# Nanobody substitutions against CSUB_C1074

The target is the UPF0201 protein CSUB_C1074 from Caldiarchaeum subterraneum.

Target sequence: MNLSATVTAPVNFTEDEEKVAKALLNIFPKAVLIQKGDGKVVAHVEGTAGFEKLRMIIRSRRIRNTVRALLNKGLRDNTVTFYLNKQAASVGKVSFFEEGEVMALGPITVVVETDEPKKFIEWLTE

Starting nanobody (VHH): QVQLQESGGGLVQAGGSLRLSCAASGSTLRFKIVGWYRQAPGKEREFVAGIISGDYTKYADSVKGRFTISRDNAKNTVYLQMNSLKPEDTAVYYCAVPNPRSRYLDSPEADDYYYWGQGTQVTVSS

A model of the two together, with the target as the first chain:
Amino acid sequence: MNLSATVTAPVNFTEDEEKVAKALLNIFPKAVLIQKGDGKVVAHVEGTAGFEKLRMIIRSRRIRNTVRALLNKGLRDNTVTFYLNKQAASVGKVSFFEEGEVMALGPITVVVETDEPKKFIEWLTE
Amino acid sequence: QVQLQESGGGLVQAGGSLRLSCAASGSTLRFKIVGWYRQAPGKEREFVAGIISGDYTKYADSVKGRFTISRDNAKNTVYLQMNSLKPEDTAVYYCAVPNPRSRYLDSPEADDYYYWGQGTQVTVSS
């Protein structure tokens, strides 16, 4: 399954850029850091290997059905968009937000591009 | 495994423009990071520009506003449009795809972490 993702998190004035980057890498340990600066951290995730840790966390927390529904809501054409809690990620935990929810420090935004979006959602939440 | 071929280099007067092409075979560039790097004689290889999923781009400070990276997925090709060229831009230009063990787009320190093209010479005369 061919896919990639852009993972972005804002770095607010009161936040430590390296800690925000570490929060991203806690959930996506194989991500490549593209940018740290200009008020954000941007990373790239390639392939299903880059999602293995997220998949295991979803499985271990027994939240697969809830996550599947949320990912399907974020599906548009060949893109799946979802949002993670940055503070939870800083301690290696996963908490999802719906689009438009107010978050004081902003979310980790994950934009997945793939030619098989429904297969990706099924695989991630299996 | 991806194979990369650069083209479009040459001799140009200062202030002129060139467009470099990076054509890929063996794998699609659509889901990959692709970077342009350059090496002037007697200097270390340095990052120039990169592109990832969602057409997110990054530029070295020395080329911002003058160079534009873009992608044509139908042709499996990444371009570097170089405008307002300066003698300091004279170098061999390489396109590269970081492998999953690469940590940072702008730090191509080990060949084991990148798939490289053979390079194309750009010479800017005063």
């Amino acid at each position: 399954m061919n896919l990639s993702a852009t993972v972005t998190a804002p770095v607010n004035f009161t936040e430590d850029e390296e800690k925000v980057a570490k929060a991203l890498l806690n959930i996506f340990p194989k991500a490549v850091l593209i940018q740290k600066g200009d008020g954000k951290v941007v990373a790239h995730v390639e392939g299903t290997a880059g999602f293995e840790k997220l998949r295991m966390i979803i499985r271990s927390r027994r939240i697969r059905n809830t996550v599947r529904a949320l990912l399907n809501k974020g599906l548009r054409d060949n893109t799946v968009t979802f949002y993670l809690n940055k503070q939870a990620a800083s301690v290696g935990k996963v908490s999802f937000f719906e689009e438009g929810e107010v978050m004081a420090l902003g979310p980790i935004t994950v934009v997945v591009e793939t030619d098989e979006p429904k297969k990706f959602i099924e695989w991630l939440t299996e | 495994q991806v194979q990369l071929q650069e083209s479009g280099g040459g001799l140009v007067q200062a202030g002129g423009s060139l467009r470099l092409s990076c054509a890929a075979s063996g794998s699609t560039l659509r889901f990959k990071i692709v970077g342009w790097y350059r090496q002037a004689p007697g200097k270390e290889r340095e990052f120039v520009a990169g592109i990832i999923s969602g057409d997110y781009t990054k530029y070295a400070d020395s080329v911002k506003g003058r160079f534009t990276i873009s992608r044509d997925n139908a042709k499996n090709t990444v371009y570097l449009q170089m405008n307002s060229l300066k003698p300091e831009d004279t170098a061999v230009y390489y396109c590269a795809v970081p492998n999953p063990r690469s940590r940072y787009l702008d730090s191509p320190e080990a060949d084991d972490y990148y798939y490289w093209g053979q390079g194309t010479q750009v010479t800017v005369s005063s």

The site lies mostly on strands, where the target presents hydrophobic Val32, Leu33, Ile34 and Val42, polar Ser4, Thr6 and His44, and acidic Glu46 and Glu113. Its loops add residues including Asn2, Leu3 and Asp115. Numbering runs sequentially along each chain, not by an antibody scheme.

All structures and binding effects here are computed, not measured, and may be mistaken. Each step starts from the baseline, the best design so far.

## Step 1: Arg30Asn and Ser53His

Consider Arg30Asn in CDR1 and Ser53His in CDR2. The arginine only grazes the target, while the serine hydrogen-bonds to target Thr6. The pair greatly hurts predicted binding, and no reliable pose emerges. Histidine may be too bulky here, though the two effects cannot be separated.

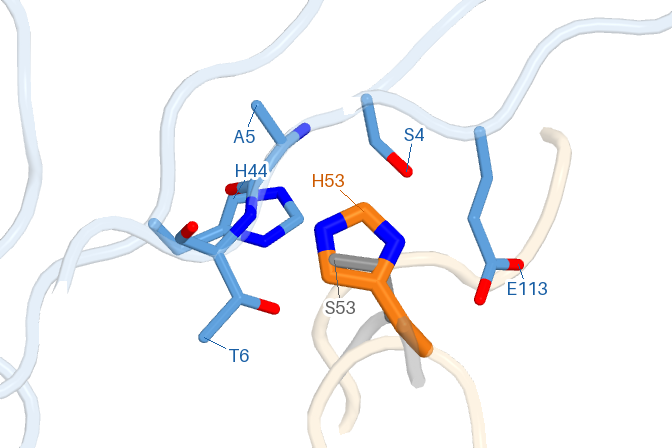
Ser53His overlaid on the baseline pose, with the old side chain gray, the new one orange, and target residues including Thr6 and His44 blue. Throughout, dashed lines are the polar contacts of just the one model drawn; a bond that most other predictions lack is treated as absent in the text.

## Step 2: Gly54Glu and Ser102Arg

The backbone of CDR2 Gly54 hydrogen-bonds to target Glu113, and CDR3 Ser102 brushes target Val32. With Gly54Glu and Ser102Arg, the binder's predicted hold loosens. Its placement becomes uncertain, possibly because the new carboxylate repels Glu113.

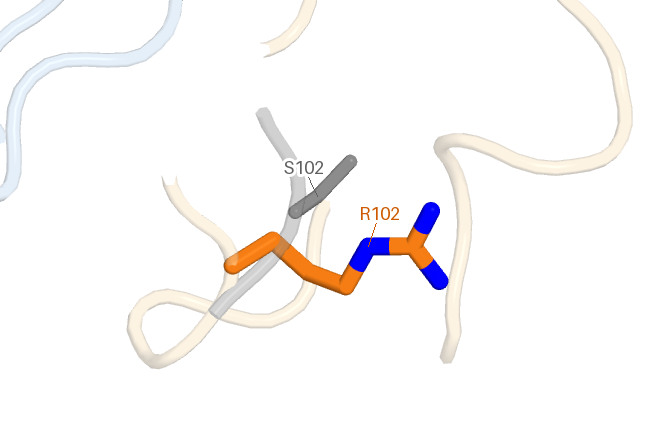
Ser102Arg, with no target residue close enough to draw.

## Step 3: Lys32Glu and Leu105Val

CDR1 Lys32 forms a salt bridge with target Glu46, and CDR3 Leu105 rests against target Ile34. If Lys32Glu and Leu105Val are made, the nanobody is expected to bind far worse. It finds no convincing pose, plausibly because an attractive charge pair becomes repulsive.

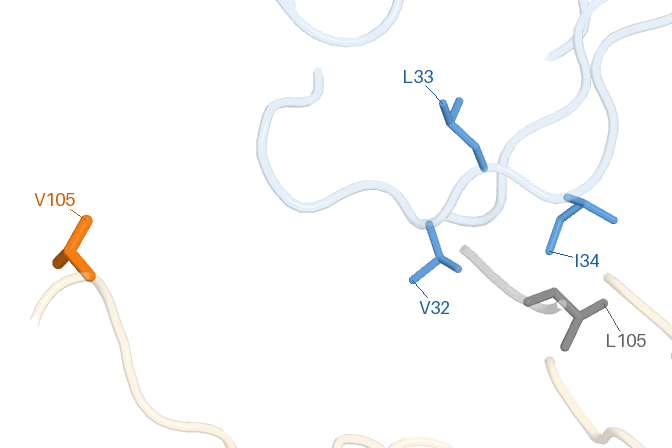
Leu105Val overlaid on the baseline pose beside target Val32, Leu33 and Ile34.

## Step 4: Phe31Leu and Leu105Met

CDR1 Phe31 nestles among target Asn2, Leu3, Ser4, Glu113 and Thr114, while binder Leu105 meets target Ile34. When Phe31Leu and Leu105Met are introduced, the modelled complex is much weaker. Its geometry is unresolved, but leucine may cover too little of the surface under the ring.

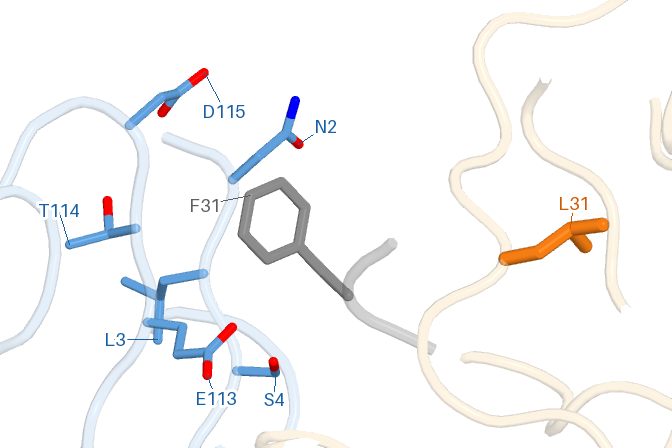
Phe31Leu overlaid on the baseline pose near target Asn2, Leu3 and Glu113.

## Step 5: Ile52Ala

Next is Ile52Ala, which shortens a CDR2 side chain touching target Ile34 and His44. It helps predicted binding and becomes the baseline.

Alanine keeps both contacts. Binder Ser53 gains hydrogen bonds to target Ala5 and His44, and binder Lys32 settles against target Glu46. Binder Tyr56 and Lys58 lose their hydrogen bonds, and Leu105 its packing. The smaller side chain probably lets CDR2 seat more closely around Ser53.

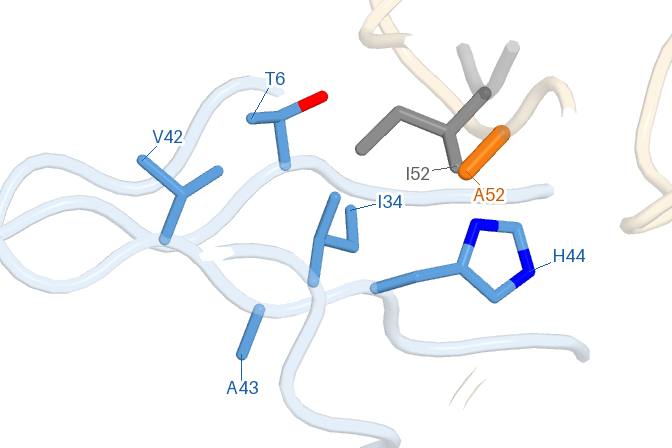
Ile52Ala beside target Ile34, Val42 and His44.

## Step 6: Phe31Leu and Tyr104Phe

Binder Phe31 covers the patch around target Leu3, and CDR3 Tyr104 lies against target Leu33. With Phe31Leu and Tyr104Phe, the computed hold loosens sharply. No dependable pose remains, and losing the ring at position 31 is again a possible cause.

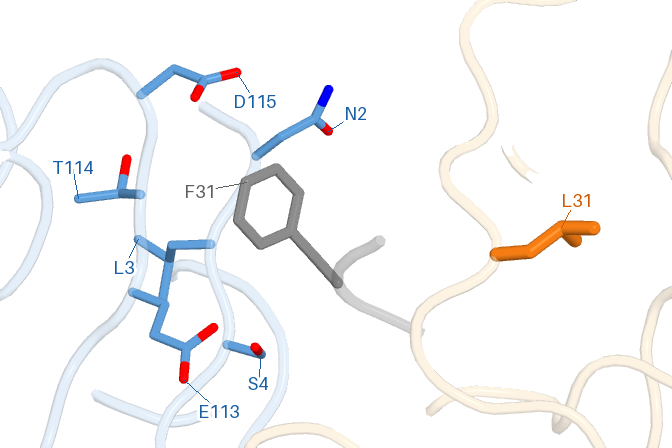
Phe31Leu overlaid on the baseline pose near target Leu3, Ser4 and Thr114.

## Step 7: Arg30Phe and Ser102Asp

In this baseline, binder Arg30 forms a salt bridge with target Asp115, while binder Ser102 skims target Val32. If Arg30Phe and Ser102Asp are made, predicted binding is far worse. The binder cannot be placed reliably, perhaps partly because phenylalanine cannot replace the charge pair.

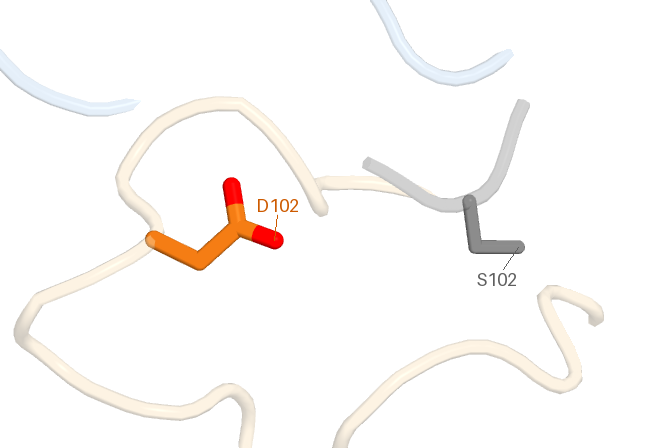
Ser102Asp overlaid on the baseline pose, with no target residue in drawing range.

## Step 8: Lys58Phe and Arg103Gly

CDR2 Lys58 now only grazes target Ile34, and CDR3 Arg103 shares a backbone hydrogen bond with target Leu33. When Lys58Phe and Arg103Gly are introduced, the modelled complex is tighter, and both carry forward.

Phe58 packs against Ile34, while Gly103 makes no persistent contact. Binder Ser53 shifts toward target Ser4 and Ala5, giving up hydrogen bonding to Thr6 and His44 in part, and binder Ala52 leaves Ile34. A ring plausibly suits hydrophobic Ile34 better than lysine does, but neither substitution is tested alone.

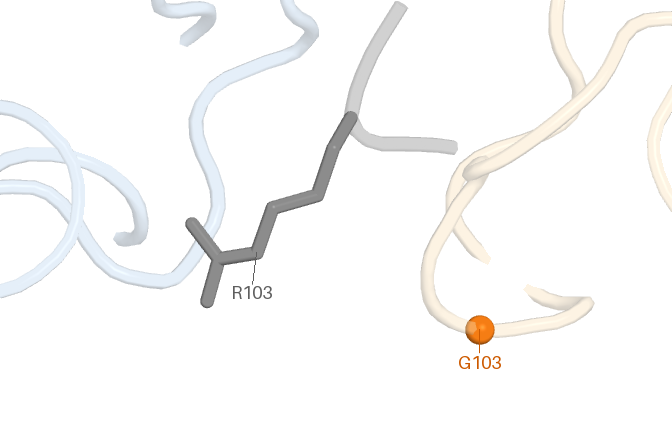
Arg103Gly with the old binder overlaid on the new pose and no target residue in drawing range.

## Step 9: Arg30Gln and Tyr104Phe

Take Arg30Gln with Tyr104Phe. The arginine pairs with target Asp115, while the tyrosine has no stable contact here. The combination hurts predicted binding. Phe104 reaches target Leu33 and Lys36, but Gln30 holds nothing steadily, suggesting that the lost salt bridge outweighs the added packing.

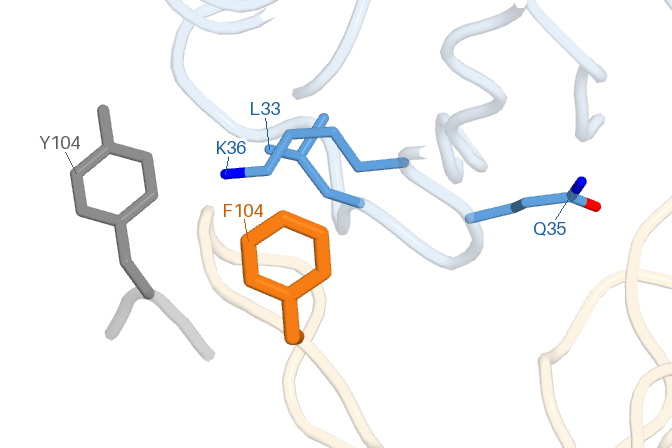
Tyr104Phe near target Leu33, Gln35 and Lys36, with the old binder overlaid on the new pose.

## Step 10: Ala52Ile and Phe58Asn

Binder Ala52 touches target His44, and binder Phe58 covers target Ile34. With Ala52Ile and Phe58Asn, the predicted hold loosens greatly, leaving no trustworthy pose. Restored bulk at 52 and lost hydrophobic surface at 58 could both contribute.

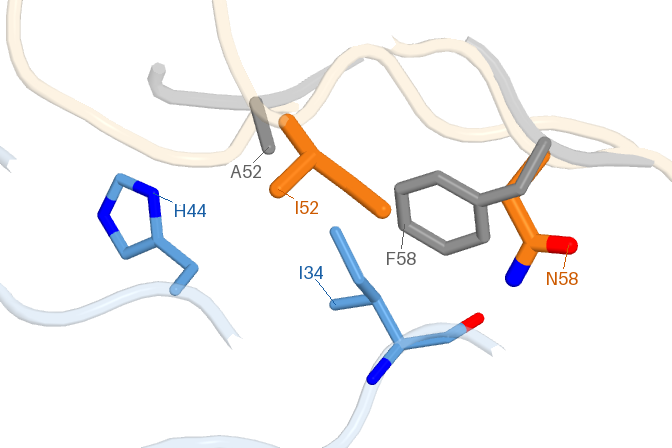
Ala52Ile and Phe58Asn overlaid on the baseline pose beside target Ile34 and His44.

## Step 11: Phe31Ile

Binder Phe31 spans target Asn2 to Ser4 along with Glu113 and Thr114. If Phe31Ile alone is made, the nanobody is expected to bind far worse. No clear pose survives. Hydrophobicity seems insufficient here, and the patch probably needs a broad, flat ring.

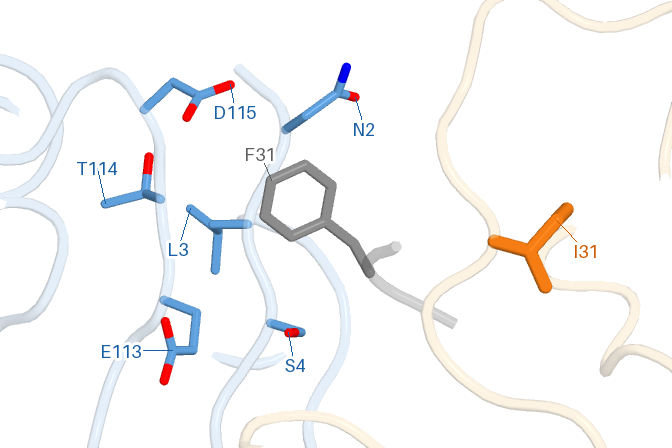
Phe31Ile overlaid on the baseline pose near target Asn2, Ser4 and Glu113.

## Step 12: Phe31Ile and Phe58Val

Binder Phe31 and Phe58 rest on the target's Leu3 patch and Ile34, respectively. When Phe31Ile and Phe58Val are introduced, the computed complex is much weaker, with uncertain geometry. Phe31Ile could explain this alone, so little is learned about valine.

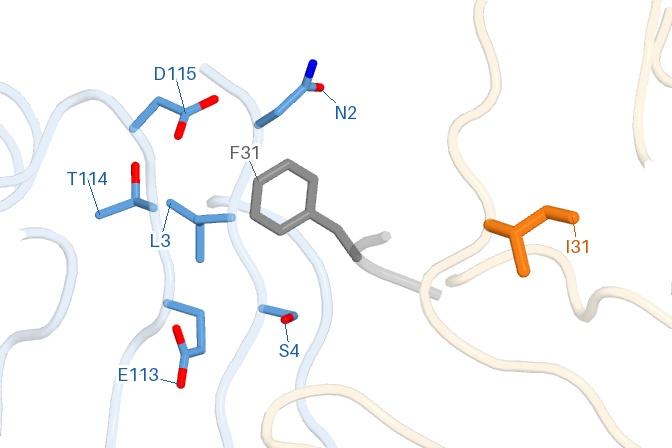
Phe31Ile overlaid on the baseline pose near target Leu3, Thr114 and Asp115.

## Step 13: Ile33Leu and Asp106Leu

Now consider Ile33Leu in CDR1 and Asp106Leu in CDR3. The isoleucine contacts target Val32 and His44, while the aspartate has no lasting partner on the target. The pair helps predicted binding and joins the baseline.

Binder Leu33 keeps those contacts, reaches target Ile34, and adds backbone hydrogen bonds to target His44 and Glu46. Binder Ser53 loses its backbone bond to target Thr6, and binder Leu106 remains unengaged. Leucine's different branching may let CDR1 sit closer, although removing the charge at 106 could also matter.

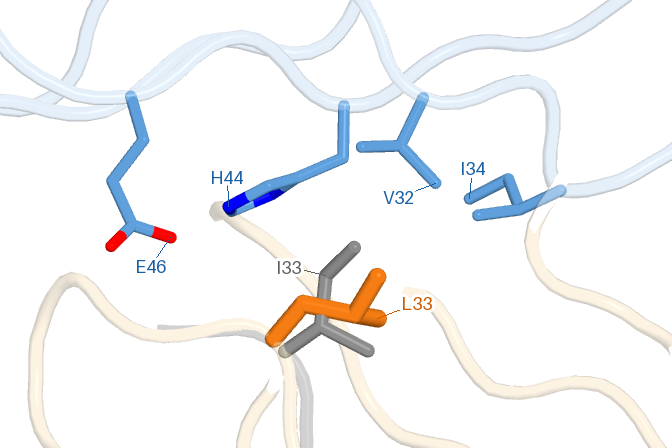
Ile33Leu among target Val32, Ile34, His44 and Glu46.

## Step 14: Tyr56Thr

CDR2 Tyr56 lies across target Ile34 and Val42 and, in this baseline, hydrogen-bonds to target Gln35. With Tyr56Thr, the modelled hold loosens. Threonine only brushes target Thr6 and Ile34. It is probably too short to replace the ring, despite contacts regained by binder Lys32 and Ser53.

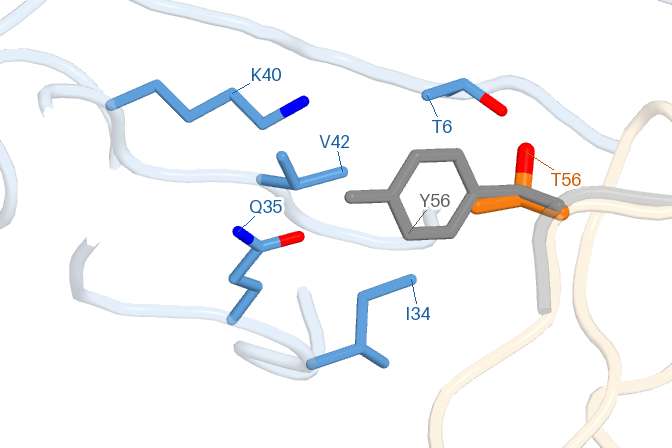
Tyr56Thr near target Thr6, Ile34, Gln35 and Val42.

## Step 15: Tyr56Leu and Leu105Thr

Binder Tyr56 engages target Ile34, Gln35 and Val42, while binder Leu105 skims target Val32 and Leu33. If Tyr56Leu and Leu105Thr are made, predicted binding is worse. Leu56 retains only Ile34, Thr105 has no stable contact, and binder Tyr104 leaves target Leu33. Leucine likely lacks the needed reach as well as tyrosine's hydroxyl.

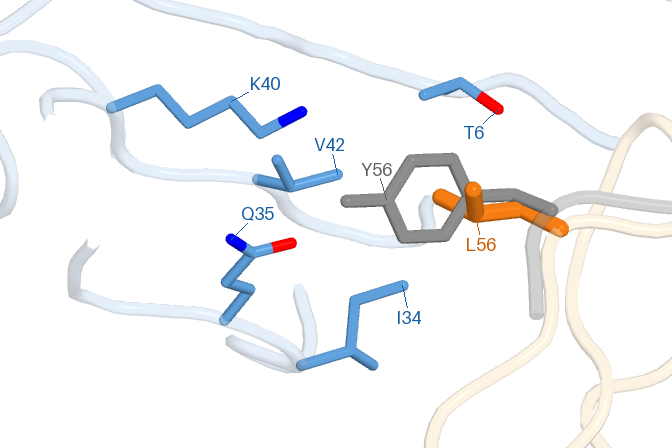
Tyr56Leu beside target Ile34, Gln35 and Val42.

## Step 16: Leu33Asp and Leu106His

Binder Leu33 sits against target Val32, Ile34 and His44, while binder Leu106 has no steady partner. When Leu33Asp and Leu106His are introduced, the predicted complex is far weaker and has no reliable pose. A carboxylate probably fits poorly on this hydrophobic surface near target Glu46.

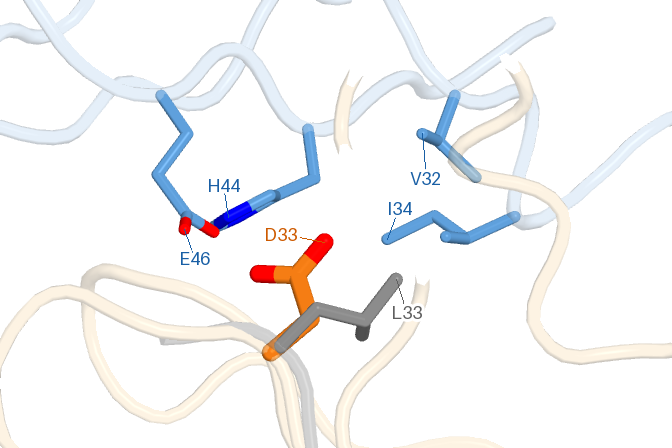
Leu33Asp overlaid on the baseline pose near target Val32, Ile34 and Glu46.

## Step 17: Lys32Gly and Leu33Gln

Turn to Lys32Gly and Leu33Gln, which replace the partner of target Glu46 and the leucine on target Val32, Ile34 and His44. Together they severely hurt predicted binding, and the pose is unresolved. Lost charge, a more flexible backbone and added polarity at 33 are all possible causes.

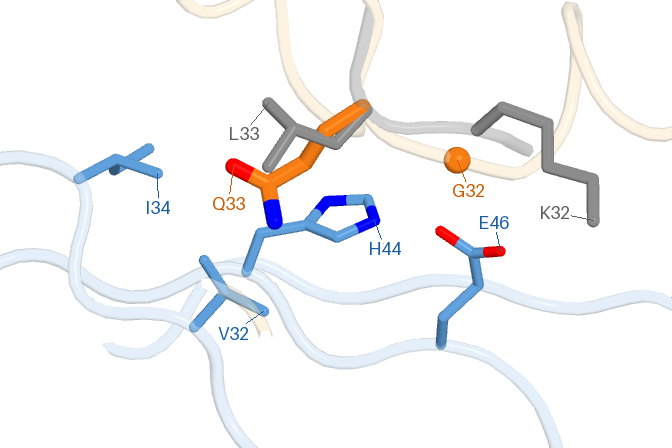
Lys32Gly and Leu33Gln overlaid on the baseline pose near target Val32, His44 and Glu46.

## Step 18: Phe31Leu and Leu106Phe

Binder Phe31 occupies the patch around target Leu3, while binder Leu106 makes no lasting contact. With Phe31Leu and Leu106Phe, the computed hold loosens greatly.

The pose shifts, bringing binder Phe106, Tyr56 and Arg71 against target Ile34, Thr6 and Glu113, respectively. Meanwhile binder Leu31 disengages, Arg30 loses its salt bridge, and Leu33 leaves target Val32 and Ile34. The new contacts apparently cannot compensate for a dislodged CDR1.

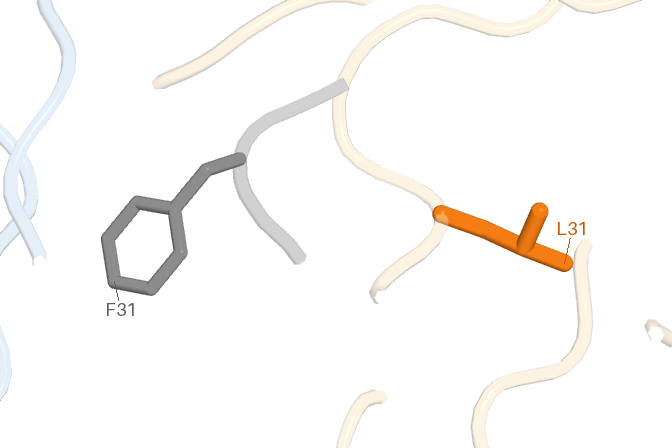
Phe31Leu with the old binder overlaid on the new pose and no target residue in drawing range.

## The resulting design

The best design comes from step 13 and carries Ile33Leu, Ile52Ala, Lys58Phe, Arg103Gly and Asp106Leu. It is predicted to bind far better than the start, with a confidently modelled interface.

Final sequence: QVQLQESGGGLVQAGGSLRLSCAASGSTLRFKLVGWYRQAPGKEREFVAGIASGDYTFYADSVKGRFTISRDNAKNTVYLQMNSLKPEDTAVYYCAVPNPRSGYLLSPEADDYYYWGQGTQVTVSS

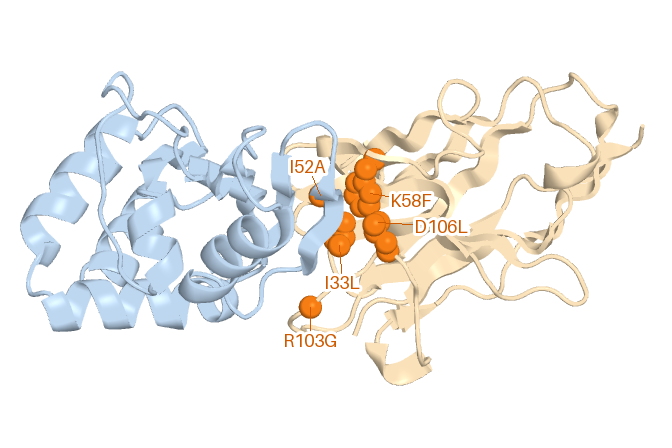
The final complex, with the target pale blue, the binder pale orange, and side chains that differ from the start as orange spheres.

## What this target wants

In CDR1, the predictions favor phenylalanine at 31 over the target's Leu3 patch, and leucine at 33 against target Val32, Ile34 and His44. Positive charges at binder 30 and 32 pair with target Asp115 and Glu46.

In CDR2, they favor small residues at 52 to 54, including a hydrogen-bonding serine at 53. Tyrosine at 56 and phenylalanine at 58 cover target Ile34, with the tyrosine also reaching Gln35 and Val42. CDR3 preferences are less certain, though in the final model binder Gly103 shares a backbone hydrogen bond with target Leu33, and binder Tyr104 rests on target Leu33 and Lys36.

The predictions argue against aliphatic replacements for binder Phe31 and shorter side chains at 56. On the weaker evidence of paired substitutions, they also discourage removing either salt bridge, placing polar residues at 33, and adding bulk at 53 or negative charge at 54.